# An antibody Fv against transcriptional coactivator p15 (PC4)

Target, PC4 from Rhodobacterales: MALITQIPKNSREEYRVTRDEFQGHDLINIRVYFASEDGEMRPDGQGASFRVSLLPDFMDALSKAEAA

Starting Fv, numbered sequentially along each chain: VH: QVQLKESGPGLVAPSQSLSITCTVSGFSLTDYGVNWIRQPPGKGLEWLGMIWDDGDAYYNSALKSRLSITKDNSKSQVFLKMNSLQTDDTARYYCARDSDEIGNPGAFAYWGQGTLVTVSA VL: DIQMTQTTSSLSASLGDRVTISCRASHDIDYKLNWYQQKPDGTLKLLIYYASLLASGVPSRFSGSGSGTDYSLTISNLEQEDVATYFCQQFGSDILTFGGGTKLEIK

Co-folded model of the target and the binder:
Amino acid sequence: MALITQIPKNSREEYRVTRDEFQGHDLINIRVYFASEDGEMRPDGQGASFRVSLLPDFMDALSKAEAA
Amino acid sequence: QVQLKESGPGLVAPSQSLSITCTVSGFSLTDYGVNWIRQPPGKGLEWLGMIWDDGDAYYNSALKSRLSITKDNSKSQVFLKMNSLQTDDTARYYCARDSDEIGNPGAFAYWGQGTLVTVSA
Amino acid sequence: DIQMTQTTSSLSASLGDRVTISCRASHDIDYKLNWYQQKPDGTLKLLIYYASLLASGVPSRFSGSGSGTDYSLTISNLEQEDVATYFCQQFGSDILTFGGGTKLEIK
């Protein structure tokens, strides 16, 4: 698993984009992490996991949302 | 209403092959993976393997040489075959839908009731 | 393979209690851990996924926590229907493994 980037959401939360191979499938994960009291970043709320082969469709959908 | 149901032989002699069918409804096998898990009487759960929506199968390495998982998407059926059965293969065999709801491909959200397979001379 | 250990094989508690069930992985699994309930009739149900996220239809008195190699399931306000065996399961590697289970009884 590789952390690709983190995008700040607010002072205590970030979106994490990771890329992982799981059972021979190449996946992109996007999930919110928050800073807990002990300084550890923990997953918070629901995320999305999709195959890298769907990435063009996700990029297209986000482009359409930006133009709206 | 997602449902999975296992159908197997009940009793099998040692050294023979096991064939179990998982029949699913309420979802398409082209959209979700299906896992096989077994539980020996009075014991814990052992994951056997799974078949992905694209037909790619992945197996528990301890059992890989004896297992085959296949499916027929049009019949909504997943098949488990295990060769060279021994008495310690006696267990309840379950199929379960992979939960690939956003964020977690490795969770088993829906389970069949399981079918007992006894391996006895 | 990643081994999952549930040190407590059974525990007994009273209605209304708060109980915690522990699960330890042999390797860091980075929150890739699920919890299941197996009722006495053998019926299995997903409770918690990704260490702390509540599965659909599961009462909020169930919660999960932990990180790294150490995880736990907490049941608050224990009810009679919670009599079951609880299993953790990791997906931090390609070979999925379960803990040995913790049987919960009500006294």

All structures here are generated by a model, and the effects on binding are predicted from those structures, not measured.

## Heavy CDR-H2, CDR-H3 and the light-chain contacts

The first variant is heavy Y58F, in CDR-H2, where Tyr58 rests against target Gln23. Set against the starting design, which is the incumbent, it is predicted to bind about the same. Phe58 keeps the packing, so the hydroxyl appears dispensable.

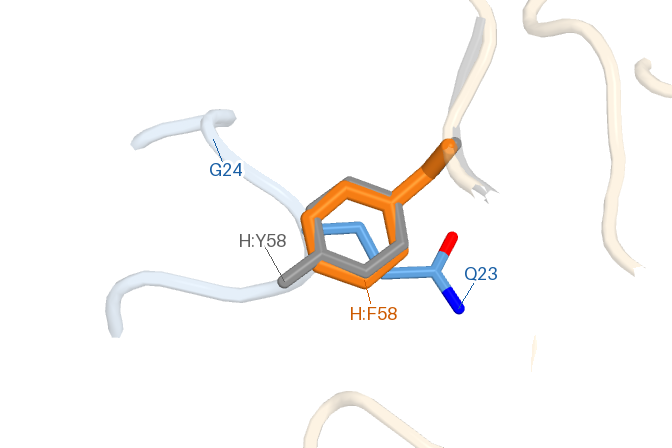
Heavy Y58F beside target Gln23 and Gly24, with the old side chain in gray, the new one in orange and target residues in blue. Here and below, any dashes link polar atoms that lie close in one sampled model; some don't hold up in repeat predictions, and the text doesn't count them.

Next is heavy D54R/Y58S with light Y50E. Heavy Asp54, also in CDR-H2, hydrogen-bonds to target His25 and forms a salt bridge with Arg51. Heavy Tyr58 lies on target Gln23, and light Tyr50, in CDR-L2, on Arg31 and Pro43. The combination weakens predicted binding and is set aside. Arg54 puts a positive charge beside target Arg51, Glu50 finds no lasting partner, and Ser58 still reaches Gln23, now with a hydrogen bond. Charge repulsion and lost aromatic packing are both plausible causes.

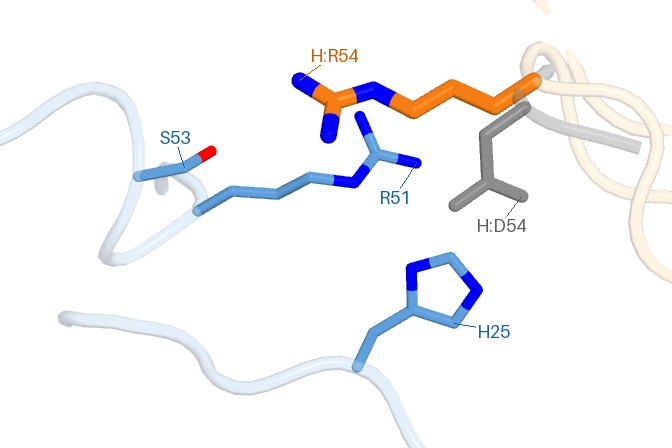
Heavy D54R with target His25, Arg51 and Ser53.

Heavy G103Y adds a ring in CDR-H3, where the glycine backbone hydrogen-bonds to target Arg31. Once it is made, the modelled interaction is about as strong as the incumbent's. Tyr103 leans on target Ser49 and the backbone bond disappears, perhaps an even trade. Glycine stays.

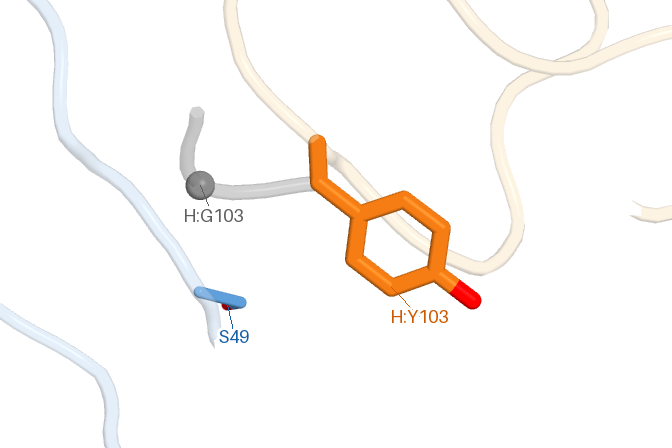
Heavy G103Y near target Ser49, with the old binder laid onto the new pose.

Heavy Y58G comes with light L53M/S93R. Heavy Tyr58 covers target Gln23, light Leu53 in CDR-L2 sits on Gly45, and light Ser93 in CDR-L3 only grazes Phe22. With these mutations, binding is expected to be far poorer, and none is kept. The model cannot place this variant reliably, so its contacts offer no explanation. Stripping the side chain from heavy 58 or crowding light 93 could contribute, but neither is tested alone.

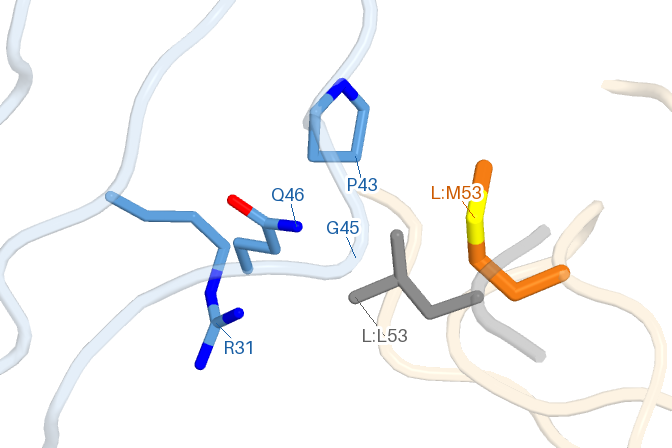
Light L53M with target Arg31, Pro43, Gly45 and Gln46.

Heavy D56E lengthens a CDR-H2 aspartate that lies against target His25. Variant and incumbent come out about level in predicted binding. Glu56 meets the same histidine, and the extra methylene seems to add nothing, so aspartate remains.

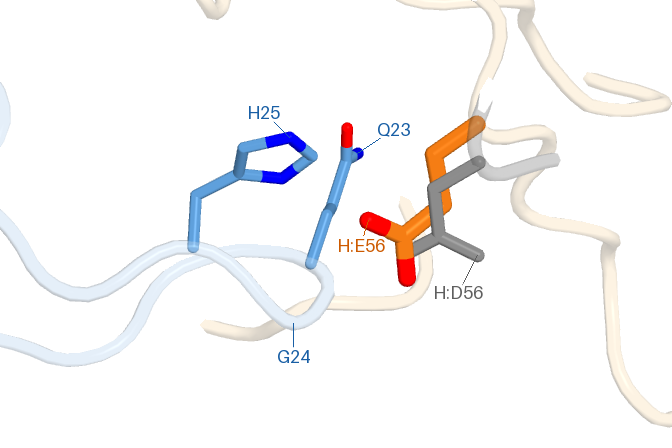
Heavy D56E with target Gln23, Gly24 and His25.

Heavy D54P/G106F is paired with light Y50R. Heavy Asp54 holds target His25 and Arg51, heavy Gly106 in CDR-H3 brushes Phe22, and light Tyr50 rests on Arg31 and Pro43. The set lowers predicted binding and is dropped. Its pose is too uncertain to read. On chemistry alone, proline cannot pair with target Arg51, phenylalanine needs much more room than glycine, and arginine at light 50 could repel target Arg31.

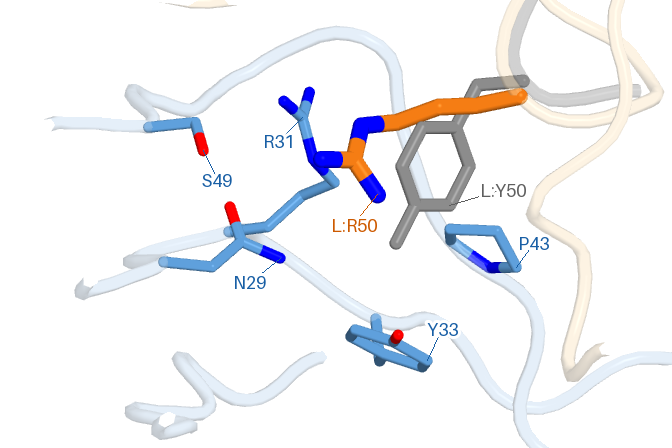
Light Y50R with target Asn29, Arg31, Tyr33, Pro43 and Ser49.

Light Y49I replaces a framework tyrosine that hydrogen-bonds to target Gln46. The computed interaction is essentially preserved, and the incumbent stands. Ile49 makes no persistent contact, which suggests that the bond to this loop glutamine is worth little.

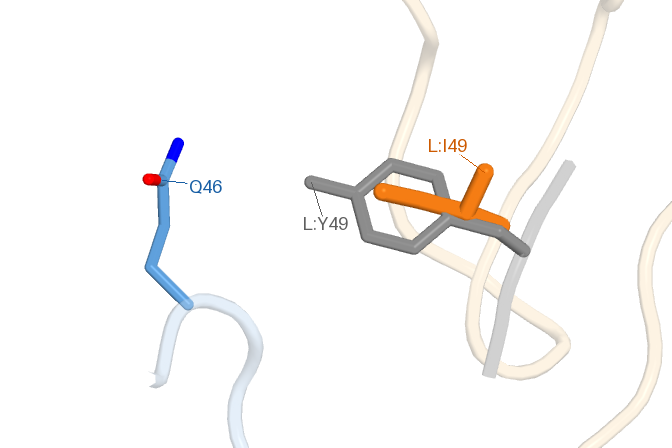
Light Y49I near target Gln46.

Heavy P105F alters a CDR-H3 proline that sits against target Phe22. If it is made, binding is likely to be comparable. Phe105 spreads across target Phe22, Leu27 and Ser49, yet the broader contact brings no clear gain. Proline may already supply enough nonpolar surface, and it is retained.

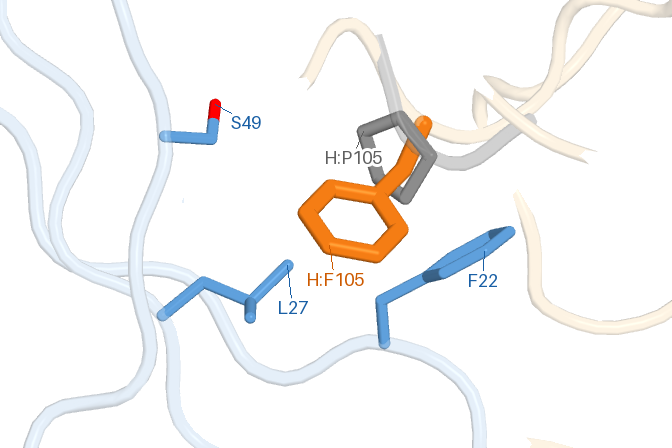
Heavy P105F with target Phe22, Leu27 and Ser49.

## The loops facing target Arg51, Gly45 and His25

Heavy D53E/N104T is combined with light L53K. Heavy Asp53 in CDR-H2 forms a salt bridge with target Arg51, heavy Asn104 in CDR-H3 has no regular partner, and light Leu53 touches Gly45. This variant is predicted to bind tighter and becomes the incumbent.

Glu53 keeps the salt bridge and also packs along target Arg51, while Thr104 just reaches Arg31 and Lys53 just reaches Asp44. Heavy Trp52 moves its hydrogen bond to the backbone of target Gln23, and heavy Tyr58 gains contact with Gly24. A longer acid by an arginine and a lysine near an aspartate both make chemical sense, but the credit belongs to the three mutations together.

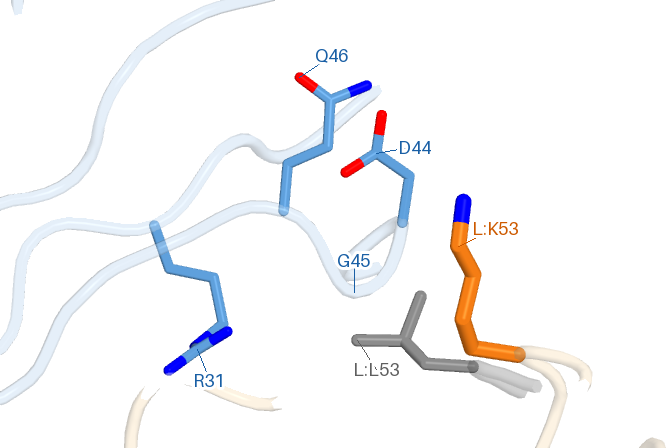
Light L53K with target Arg31, Asp44, Gly45 and Gln46.

Heavy D56L puts a nonpolar side chain where the aspartate now only skims target His25. It has no clear effect on predicted binding and is not adopted. Leu56 packs against target Gly24 and His25, but heavy Tyr58 loses Gly24 and heavy Trp52 shifts its contacts. The packing seems to be redistributed more than improved.

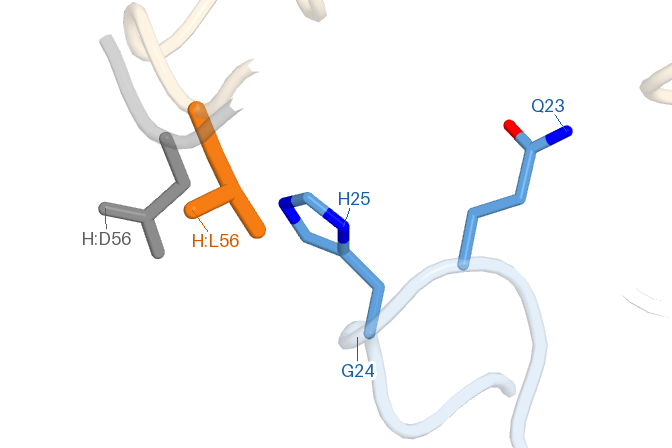
Heavy D56L with target Gln23, Gly24 and His25.

## Light CDR-L1 and CDR-L3

Light Y31M changes a CDR-L1 tyrosine that, in the incumbent, hydrogen-bonds to target Glu40 and lies over Arg42 and Pro43. Once it is made, the modelled interaction is strengthened, and the variant takes over as incumbent.

Met31 keeps the packing on Arg42 and Pro43 without the hydrogen bond. Light Asp28 and Asp30 now both form salt bridges with target Arg42, and Asp30 also meets Pro43, although light Lys32 loses its bridge to target Asp20. The slimmer, flexible methionine probably lets the loop settle with its acids closer to the arginine.

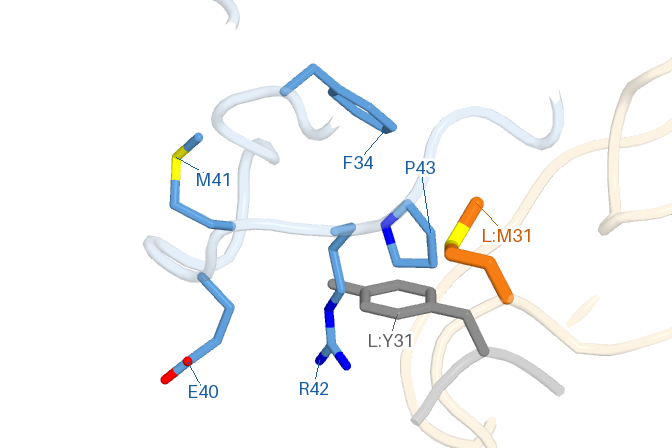
Light Y31M with target Phe34, Glu40, Met41, Arg42 and Pro43.

Light D30N/F91L/L96F spans two loops. Asp30 pairs with target Arg42 and touches Pro43, while in CDR-L3 Phe91 grazes target Phe22 and Leu96 packs against it. With these mutations, binding is likely to be poorer, so the incumbent holds. Asn30 reduces the salt bridge to a neutral hydrogen bond, Leu91 falls out of contact, and Phe96 stays on Phe22. The lost charge is a reasonable suspect, though the CDR-L3 mutations may share the blame.

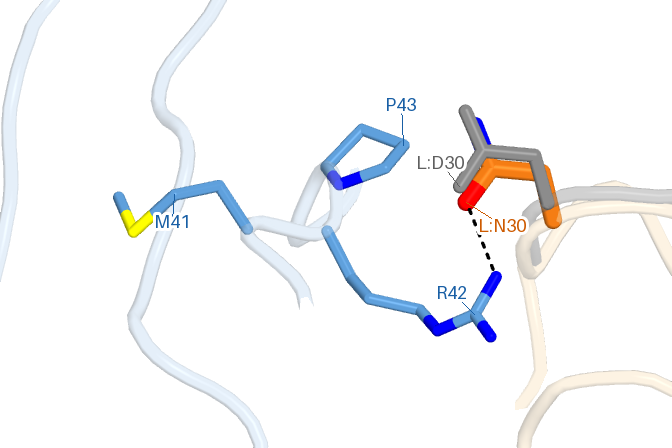
Light D30N with target Met41, Arg42 and Pro43.

## Around target His25, Arg51 and Arg42

Heavy D56S shortens the aspartate that rests on target His25. Against the incumbent, predicted binding is about the same, and the mutation is left out. Ser56 hydrogen-bonds to the histidine. Glutamate, leucine and serine have each matched aspartate here, so the position appears to need neither charge nor a particular size.

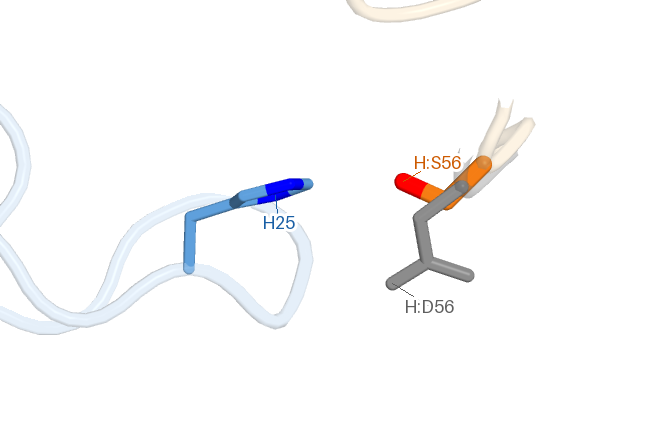
Heavy D56S beside target His25.

Heavy D54W replaces the aspartate that lies along target Arg51 and forms a salt bridge with it. The mutation weakens computed binding and is discarded. Trp54 packs on target His25 and Arg51, but its ring apparently cannot make up for the charge pair. This single mutation fits the earlier losses in variants carrying arginine or proline here, which also lack the acid.

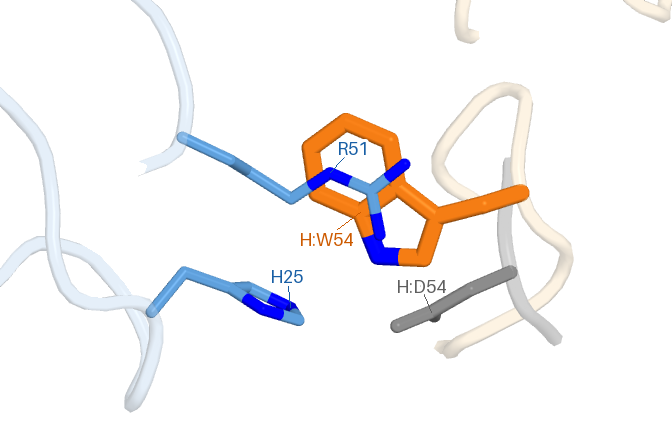
Heavy D54W with target His25 and Arg51.

Light D30V removes the carboxylate from the residue that bridges to target Arg42 and touches Pro43. The predicted interaction is undermined, and aspartate stays. Val30 keeps the Pro43 contact, so the salt bridge is the only evident loss. Together with the variant carrying asparagine, this points to negative charge as what matters here.

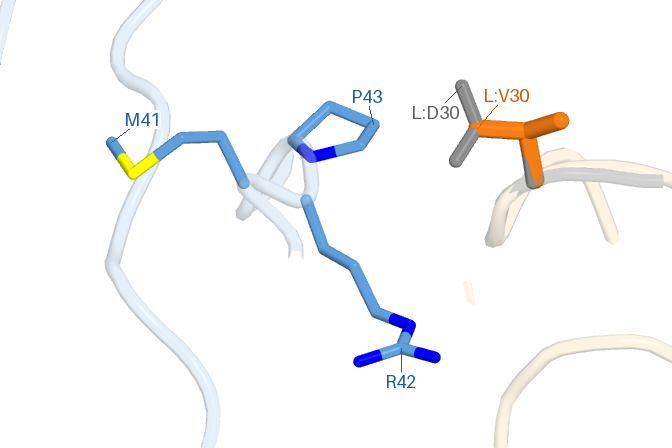
Light D30V with target Met41, Arg42 and Pro43.

## Heavy-chain positions near target Gln23 and Gly47

Heavy M50Q makes a CDR-H2 residue polar, at a spot where methionine now has only glancing contact with target Gln23. Binding is expected to be comparable, and methionine is kept. Gln50 is just as marginal, so neither side chain seems to contribute much.

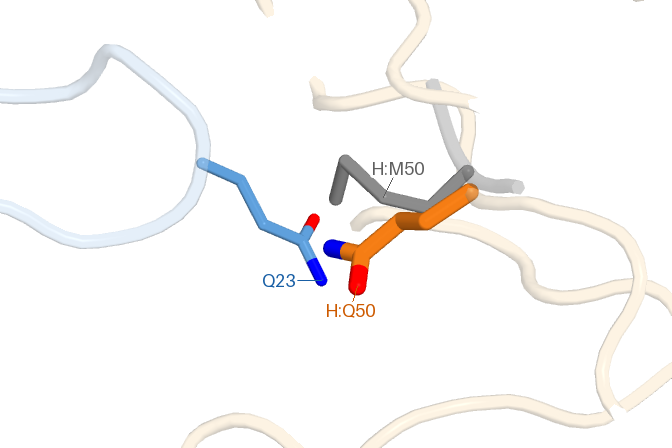
Heavy M50Q near target Gln23.

Heavy I102T changes a CDR-H3 isoleucine that began on target Gly47 and Ala48 but has no consistent contact in the incumbent. The variant is predicted to bind tighter and becomes the new incumbent.

Thr102 itself only brushes target Gly45 and Gly47. Nearby, heavy Thr104 gains a hydrogen bond to target Arg31 as heavy Gly103 loses its own. Thr104 also packs on Ser49, and light Met31 reaches target Phe34. The benefit is probably indirect, with a smaller, polar residue letting CDR-H3 seat differently.

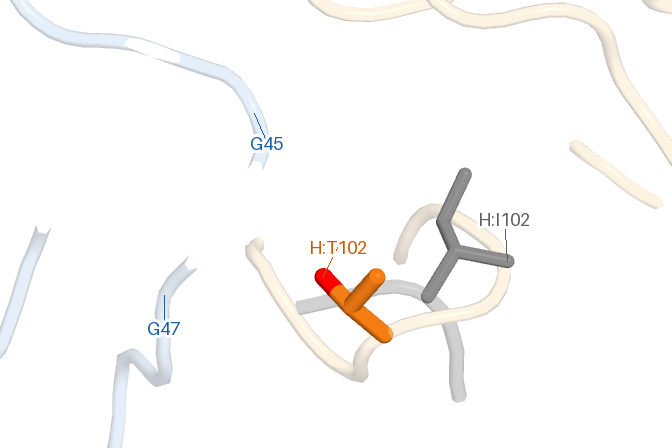
Heavy I102T with target Gly45 and Gly47.

## What this target wants

The best design carries heavy D53E/I102T/N104T and light Y31M/L53K. It is predicted to bind far better than the start, and its interface is modelled with confidence.

Final Fv: VH: QVQLKESGPGLVAPSQSLSITCTVSGFSLTDYGVNWIRQPPGKGLEWLGMIWEDGDAYYNSALKSRLSITKDNSKSQVFLKMNSLQTDDTARYYCARDSDETGTPGAFAYWGQGTLVTVSA VL: DIQMTQTTSSLSASLGDRVTISCRASHDIDMKLNWYQQKPDGTLKLLIYYASKLASGVPSRFSGSGSGTDYSLTISNLEQEDVATYFCQQFGSDILTFGGGTKLEIK

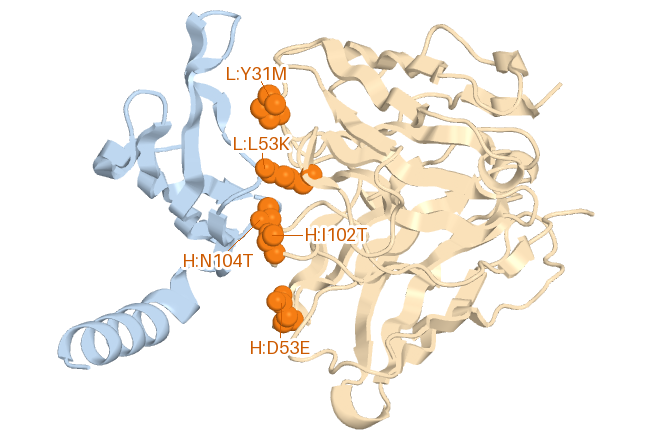
The final complex, with the target in pale blue, the binder in pale orange and the side chains that differ from the start as orange spheres.

The predictions most clearly favor acids facing two target arginines. Heavy Asp54 pairs with Arg51, and light Asp30, joined by Asp28, pairs with Arg42. Every variant that removes the acid at heavy 54 or light 30 fares worse.

They also favor side chains that seem to let neighbors engage: flexible, nonpolar methionine at light 31, over target Phe34, Arg42 and Pro43, and small, polar threonine at heavy 102. Heavy Thr104 ends up hydrogen-bonded to target Arg31, and light Lys53 in a salt bridge with Asp44. Neither is tested alone, nor is heavy Glu53, which is not among the final contacts.

The modelled interface also rests on target Phe22 and Gln23. Heavy Trp52 covers both, heavy Pro105 and light Phe91 and Leu96 surround Phe22, and heavy Trp47, heavy Tyr58 and light Asp94 meet Gln23. Light Tyr50 lies across target Arg31 and residues 43 to 45. Aromatics at heavy 58 and light 50 are the cautious choice, although the evidence against other side chains comes only from combined mutations.

Heavy 50, 56, 103 and 105 and light 49 tolerate the single mutations tried, without predicted gain. The predictions argue against trading a salt bridge for nonpolar bulk, against counting on extra packing alone and, more tentatively, against placing positive charge beside the target's arginines.